Designing a minibinder against the methionyl-tRNA synthetase beta subunit

A methionine, flexible and nonpolar, stands out among the mostly charged and polar side chains of this binding site. It belongs to the target, the beta subunit of methionyl-tRNA synthetase from the Microgenomates group, of which the sequence below may be a single domain.

Target sequence: MDTVTFQEFQKLNIRVGTIKHVSLPEGSEKLYRLKVDCGEEWGVRIVFAGIKNFYSQEELMGKQIVVLVNLASKKFFNEESGGMLLAADEDGRPIFLQPEKPVKNGVKVR

Starting binder sequence: DAMTLEEFLELMREYAEKTMKKIEEEGKDDPEKAAEIIRRAIRVAKVVIEDYKEGGENGNGKEIRDQLKQLLKN

The two are predicted to dock like this:
């Protein structure tokens, strides 16, 4: 098992954000396009997540989630992603990680 | 694309009516389900209202309209 130094972990910019907009891109079967408000410093982030089969749009809007905002960008549907949500992977079922209590958007997770 | 306040309020009214129907149909004799429907609708409304206040009249109206219309289809 490889270990990670504290300095390596500190490279990850992990923030809490609130889902503000949920759409299903044209031609998408599993990927939602999420706009996630990560606060004034980190902005609104476009996040693509393969969670369509597990959550409705209504369930997602307004939820606070945990976002890695400095992941190297990847294109989905000709649009660059601005982060990745973090979830517990229970046999392929994504269960969101959330703050225990509501917090300000952009709060660092460390 | 701008969205007038009148248009926004009409879509919000439609969403409220759909929510009330869902409460009647899915929440009948099930107070926990009714409460879940209500909490979800309030959370959605807060997001959409805040989004409209930030820019619906200044050019993000298409996105807000599309979101509300998708919610109305569900």

The binder has 74 residues. Its second and third helices lie against target Met61, with target Gln57, Glu58 and Glu59 on one flank and the strand residues Lys20, His21 and Lys35 on the other. Every structure here is a model, and every change in binding is predicted by computer rather than measured. Each round mutates the baseline, meaning the best binder so far, and is judged against it.

1. The mutation p.Lys22Gln removes a helix 1 charge that forms a salt bridge with target Glu58. Computed binding holds about level, and the baseline stays. The glutamine only grazes Glu58, while binder Arg43 gains a hydrogen bond to that residue's backbone and binder Asn74 loses its bond to target Gln57. The salt bridge appears dispensable.

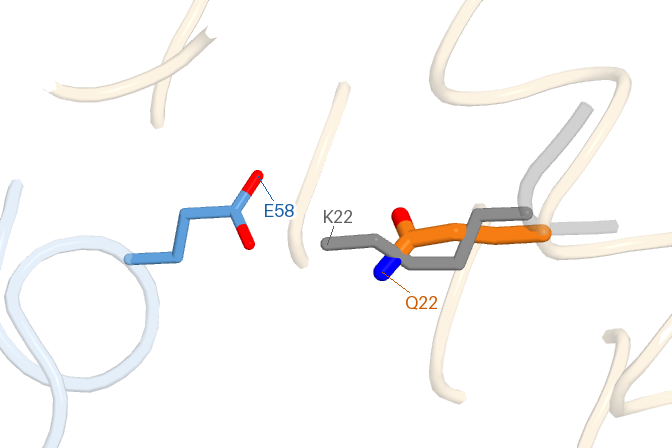
Close-up of p.Lys22Gln with target Glu58, showing the old side chain in gray, the new one in orange and the target in blue. Dashes in these pictures mark polar contacts in a single prediction; the discussion ignores those that don't recur across predictions.

2. In helix 2, p.Arg40Ala trims an arginine that rests against target Glu58 and Glu59. There is little change in computed binding, and the mutation is not kept. Alanine still reaches Glu58, so the contact with Glu59 probably adds little here.

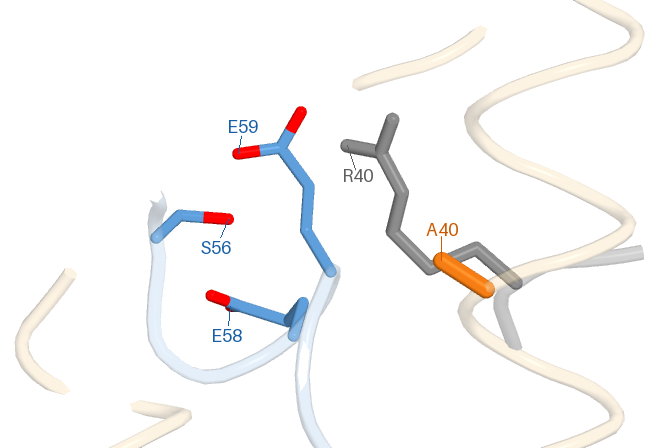
The p.Arg40Ala mutation with target Ser56, Glu58 and Glu59.

3. Next, p.Val48Leu lengthens a helix 2 side chain that only brushes target Met61. Computed binding goes up, and Leu48 joins the baseline. The leucine settles against the methionine, its extra carbon probably closing a gap between nonpolar surfaces.

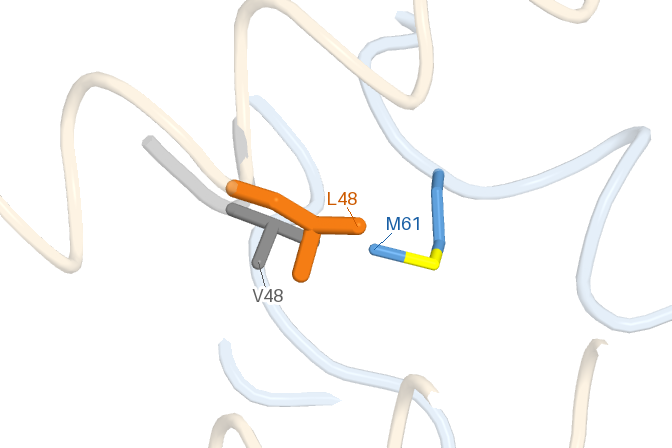
The p.Val48Leu mutation beside target Met61.

4. With p.Arg40His, a ring replaces the arginine, which now both leans on target Glu58 and Glu59 and forms a salt bridge with the latter. Computed binding goes down sharply, so the baseline stands. Histidine touches both glutamates and hydrogen-bonds to the Glu58 backbone, but binder Tyr15 loses its hold on Glu58, and binder Arg43 its bond to the Glu59 backbone. Since alanine is tolerated, disturbance of these neighbors is a likelier cause than the missing charge.

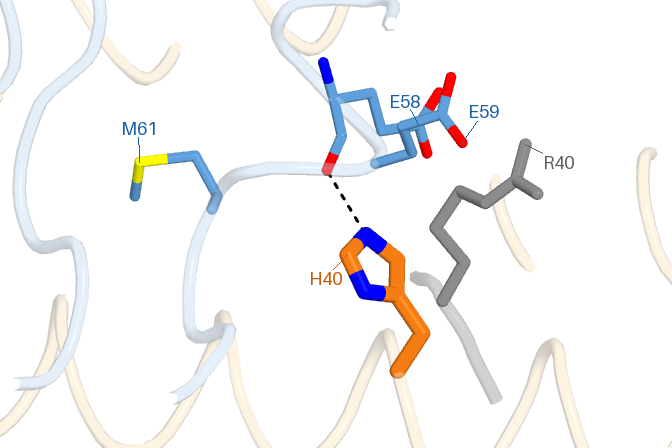
The p.Arg40His mutation with target Glu58, Glu59 and Met61.

5. This round combines p.Met20Leu, p.Arg40Ile and p.Gln67Asn. Binder Met20 has no lasting target contact, Arg40 meets the target glutamates, and Gln67 in helix 3 lies against target His21 and Met61 while hydrogen-bonding to the target Val22 backbone. Computed binding goes down, and the set is dropped. Ile40 retains only Glu58, Asn67 bonds to target Gln57 instead of Val22, and binder Asp51 gains a salt bridge with target Lys20. No single mutation can be blamed from this result.

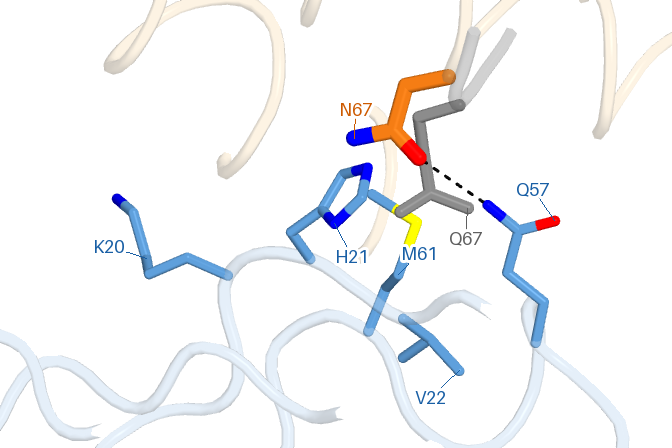
The p.Gln67Asn mutation with target Lys20, His21, Val22, Gln57 and Met61.

6. Here p.Arg40Ile comes with p.Gln70His and p.Leu71Phe. Arg40 meets the glutamates as before; in helix 3, Gln70 skims target Gln57, and Leu71 sits against target Gln57, Glu58 and Met61. Computed binding goes up, and all three enter the baseline. Ile40 touches both glutamates without a salt bridge, His70 rests on Gln57, and Phe71 keeps the leucine's partners, although binder Gln67 loses its backbone bond. The rings may cover the target helix more fully, but the credit belongs to the set.

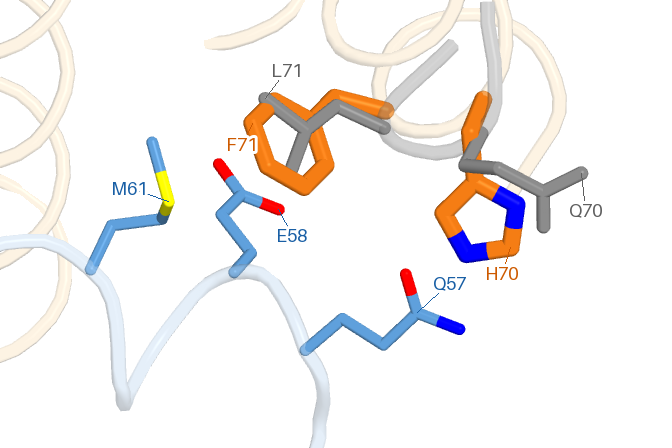
The p.Leu71Phe and p.Gln70His mutations with target Gln57, Glu58 and Met61.

7. The mutation p.Asn58Lys adds a charge at a binder loop position with no stable target contact. Computed binding scarcely moves, and the baseline is retained. The lysine finds no partner on the target either, which likely explains the result.

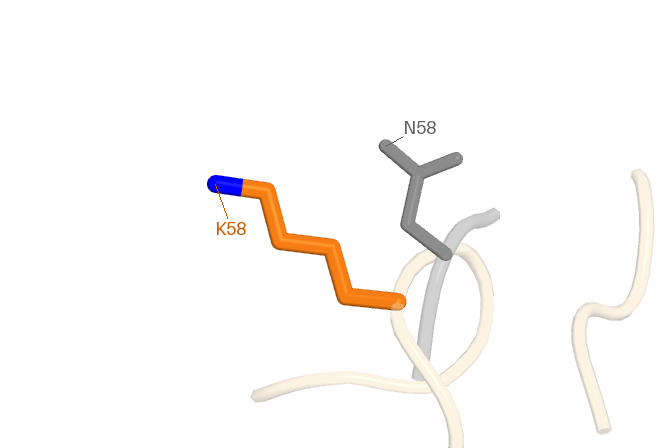
The p.Asn58Lys mutation, with no target residue near enough to draw.

8. In p.Ile42Leu, a helix 2 residue that does not engage the target is exchanged for its isomer. With computed binding about the same, Ile42 stays. The leucine likewise remains out of the interface.

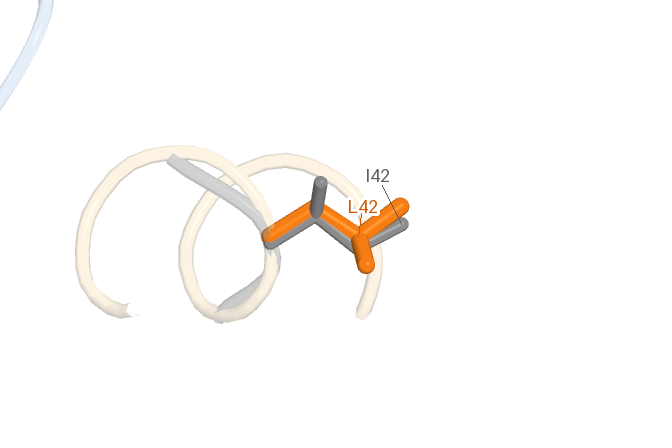
The p.Ile42Leu mutation, with no target residue in drawing range.

9. The mutations p.Val44Arg, p.Glu63Tyr and p.Gln67Asn arrive together. Binder Val44 nestles against target Glu58 and Met61, Glu63 touches target His21 and forms a salt bridge with target Lys35, and Gln67 lies on His21 and Met61. Computed binding goes down steeply, and none is kept. The binder can no longer be placed reliably, so there are no contacts to interpret, though crowding by the long, charged Arg44 is one possibility.

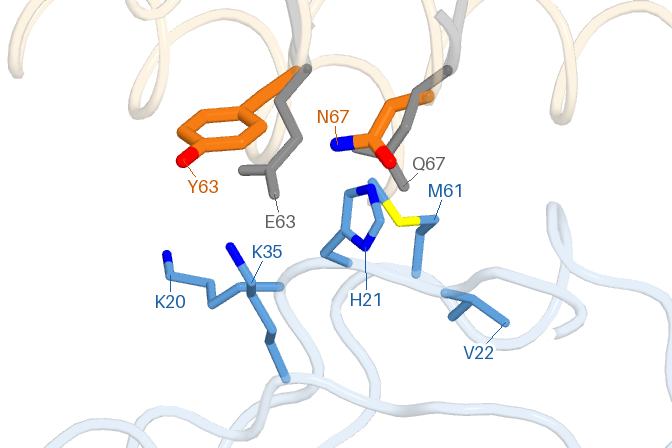
The p.Glu63Tyr and p.Gln67Asn mutations, laid onto the earlier design's pose, with target Lys20, His21, Val22, Lys35 and Met61.

10. On its own, p.Gln67Asn shortens the side chain that spans target His21 and Met61. Computed binding goes down, leaving glutamine in place. Asparagine reaches only Met61, and binder Leu48 comes away from that methionine. Both side chains end in an amide, so the difference seems to be reach.

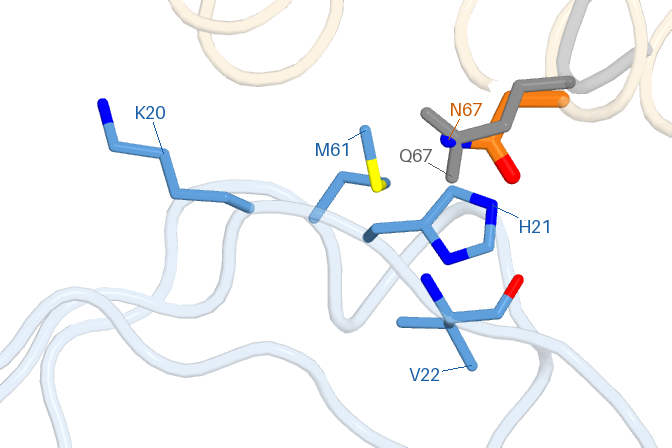
The p.Gln67Asn mutation with target Lys20, His21, Val22 and Met61.

11. With p.Val44Tyr, an aromatic ring replaces the valine lying against target Glu58 and Met61. Computed binding goes down a long way, and Val44 stays. The model gives no trustworthy arrangement of the complex. As with arginine in round 9, the side chain may be too large for the space between helix 2 and the target.

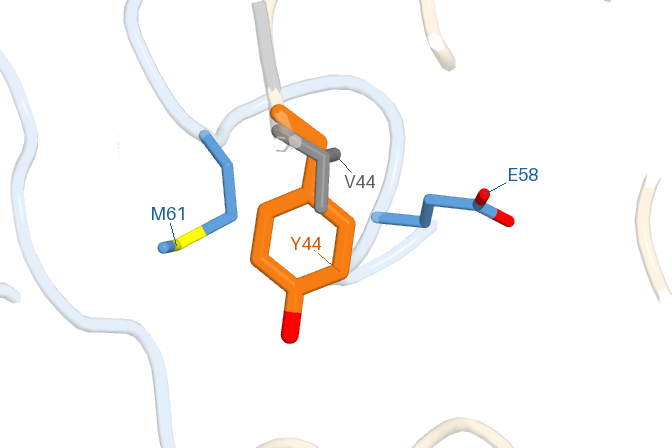
The p.Val44Tyr mutation with target Glu58 and Met61.

12. The mutation p.Phe71Ser puts a small polar group where the ring covers target Gln57, Glu58 and Met61. Computed binding goes down markedly, so the baseline holds. Serine hydrogen-bonds to Glu58 and binder Asp51 pairs with target Lys20, but the ring's packing is gone. Binder Leu48 also leaves Met61, and binder Gln67 leaves target His21. The new polar contacts apparently cannot repay the lost packing.

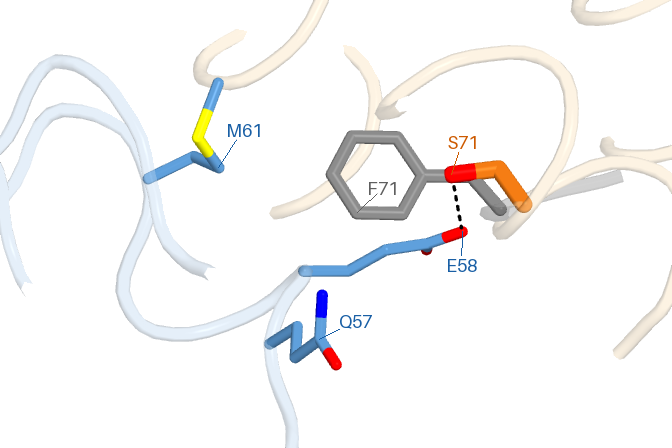
The p.Phe71Ser mutation with target Gln57, Glu58 and Met61.

13. At the same position, p.Phe71Val offers target Gln57, Glu58 and Met61 a compact nonpolar side chain in place of the ring. Again computed binding goes down sharply, and Phe71 remains. Valine touches only Glu58. Binder Lys18 gains a salt bridge to that glutamate and Gln67 regains its bond to target Val22, without making up the loss. Position 71 seems to need size as well as nonpolar character.

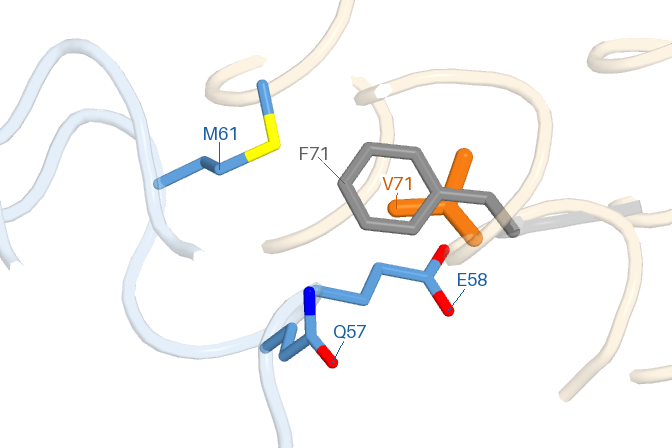
The p.Phe71Val mutation with target Gln57, Glu58 and Met61.

14. This round joins p.Lys22Gln, p.Asp51Pro and p.Phe71Gln. Binder Lys22 and Asp51 lightly touch target Glu58 and Lys20, respectively, while Phe71 covers target Gln57, Glu58 and Met61. Computed binding goes down heavily, and the set is discarded. No dependable placement emerges. Proline, which lacks a backbone amide hydrogen, could distort helix 2, and losing the ring could hurt too, but these effects cannot be separated.

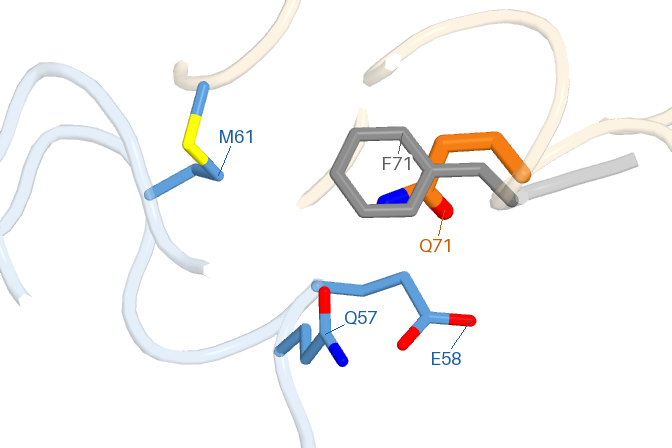
The p.Phe71Gln mutation with target Gln57, Glu58 and Met61.

15. Taken alone, p.Glu63Tyr replaces the helix 3 glutamate that touches target His21 and pairs with target Lys35. Computed binding goes down, and Glu63 is retained. Tyrosine hardly reaches Lys35, although binder Asp51 now pairs with target Lys20 and Gln67 bonds to the target Val22 backbone. A negative charge probably suits Lys35 better than a neutral ring does.

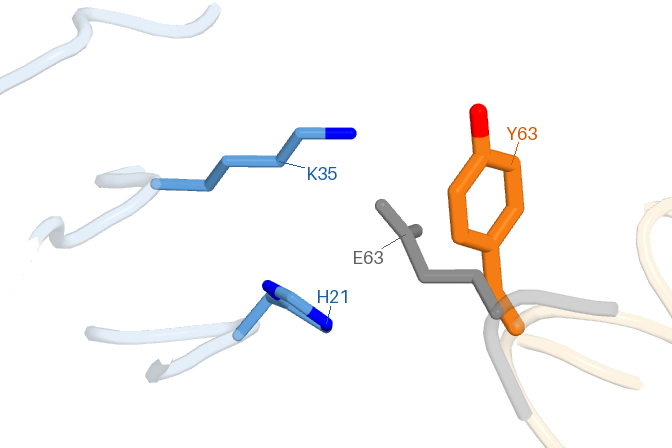
The p.Glu63Tyr mutation with target His21 and Lys35.

16. Now p.Lys33Ala, p.Val47Phe and p.Gln67Asn are combined. Binder Lys33 has no persistent target contact, Val47 sits against target Lys20 and Met61, and Gln67 spans target His21 and Met61. Computed binding goes down greatly, and the baseline stands. Ala33 stays clear, Phe47 spreads onto target Thr18 and Gly62, and Asn67 trades His21 for a bond to the Lys20 backbone. Meanwhile, binder Val44 and Leu48 lose Met61, and binder Glu50 loses its salt bridge with Lys20. The ring may prop helix 2 away, though p.Gln67Asn is costly even alone.

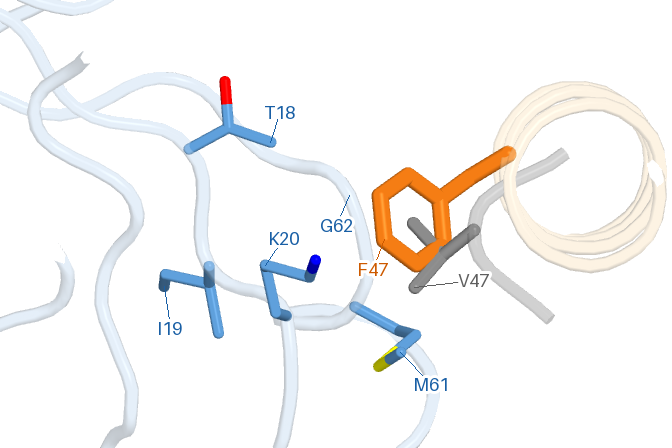
The p.Val47Phe mutation with target Thr18, Ile19, Lys20, Met61 and Gly62.

17. In helix 2, p.Asp51Asn neutralizes an aspartate that just brushes target Lys20. Computed binding goes up, making this the new baseline. Asn51 hydrogen-bonds to the Lys20 backbone, plausibly because its amide can donate a hydrogen to a carbonyl, as a charged aspartate cannot. Binder Arg43 also shifts its packing from target Lys63 to Met61, and binder Gln67 bonds to target Gln57 and the Val22 backbone.

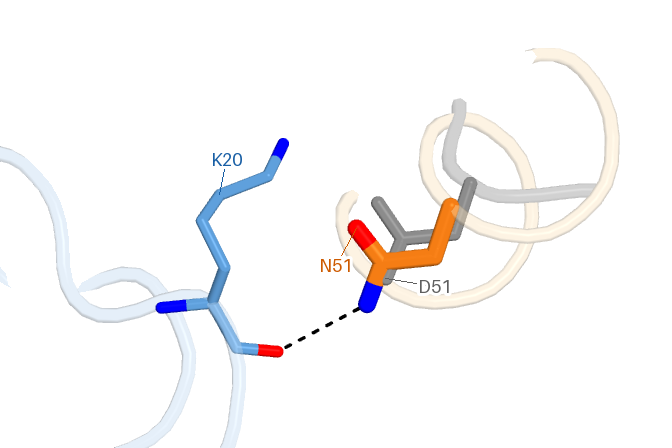
The p.Asp51Asn mutation beside target Lys20.

18. The mutations p.Ile40Ala, p.Val47Leu and p.Glu63Leu come as a set. Binder Ile40 rests on target Glu58 and Glu59, Val47 on target Lys20 and Met61, and Glu63 on target His21 and its salt-bridge partner Lys35. Computed binding goes down by a wide margin, and none is adopted. The binder's position is too uncertain for contacts to explain why. Extra bulk at 47 and lost charge at 63 are both plausible causes.

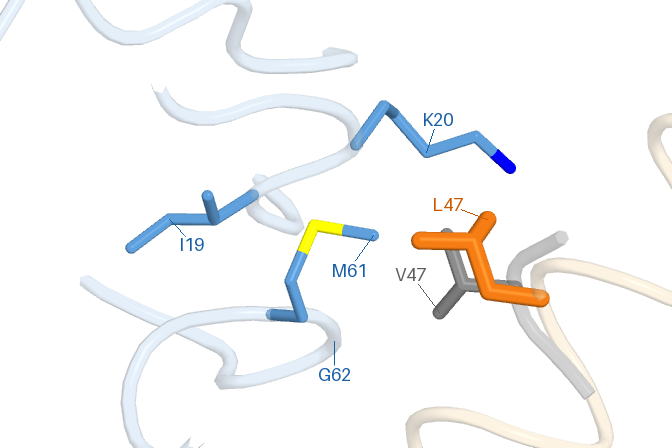
The p.Val47Leu mutation with target Ile19, Lys20, Met61 and Gly62.

The best design is the baseline from round 17, carrying p.Arg40Ile, p.Val48Leu, p.Asp51Asn, p.Gln70His and p.Leu71Phe. Its computed binding is far above that of the start, and its interface is predicted with confidence.

Final binder sequence: DAMTLEEFLELMREYAEKTMKKIEEEGKDDPEKAAEIIRIAIRVAKVLIENYKEGGENGNGKEIRDQLKHFLKN

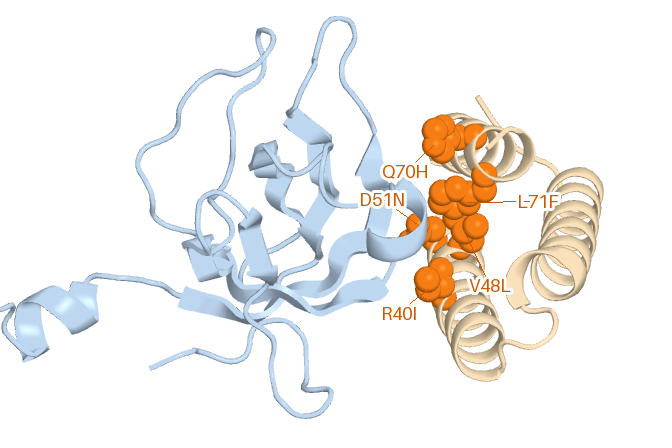
The whole final complex, with the target pale blue, the binder pale orange and the side chains that differ from the start as orange spheres.

The predictions favor a closely fitted nonpolar rim around target Met61: compact valines at binder positions 44 and 47, a longer leucine at 48, and a large side chain such as phenylalanine at 71. Ile40 and His70 extend the packing along the target helix, although their individual contributions are unresolved.

Around that rim, the favored design matches the target's polar groups. Binder Asn51 and Gln67 bond to the backbone of target Lys20 and Val22, and binder Glu50 and Glu63 pair with target Lys20 and Lys35. Binder Tyr15 holds target Glu58, while Arg43 bonds to the backbone of target Glu59 and Met61. Tyr15, Arg43 and Glu50 are never mutated, so their value is inferred from contacts.

The predictions argue against bulk at binder position 44 and probably 47, small side chains at 71, histidine at 40, a shorter amide at 67 and tyrosine in place of the acid at 63. In these models, variants that gain a hydrogen bond or salt bridge while giving up packing against target Met61 still lose computed binding.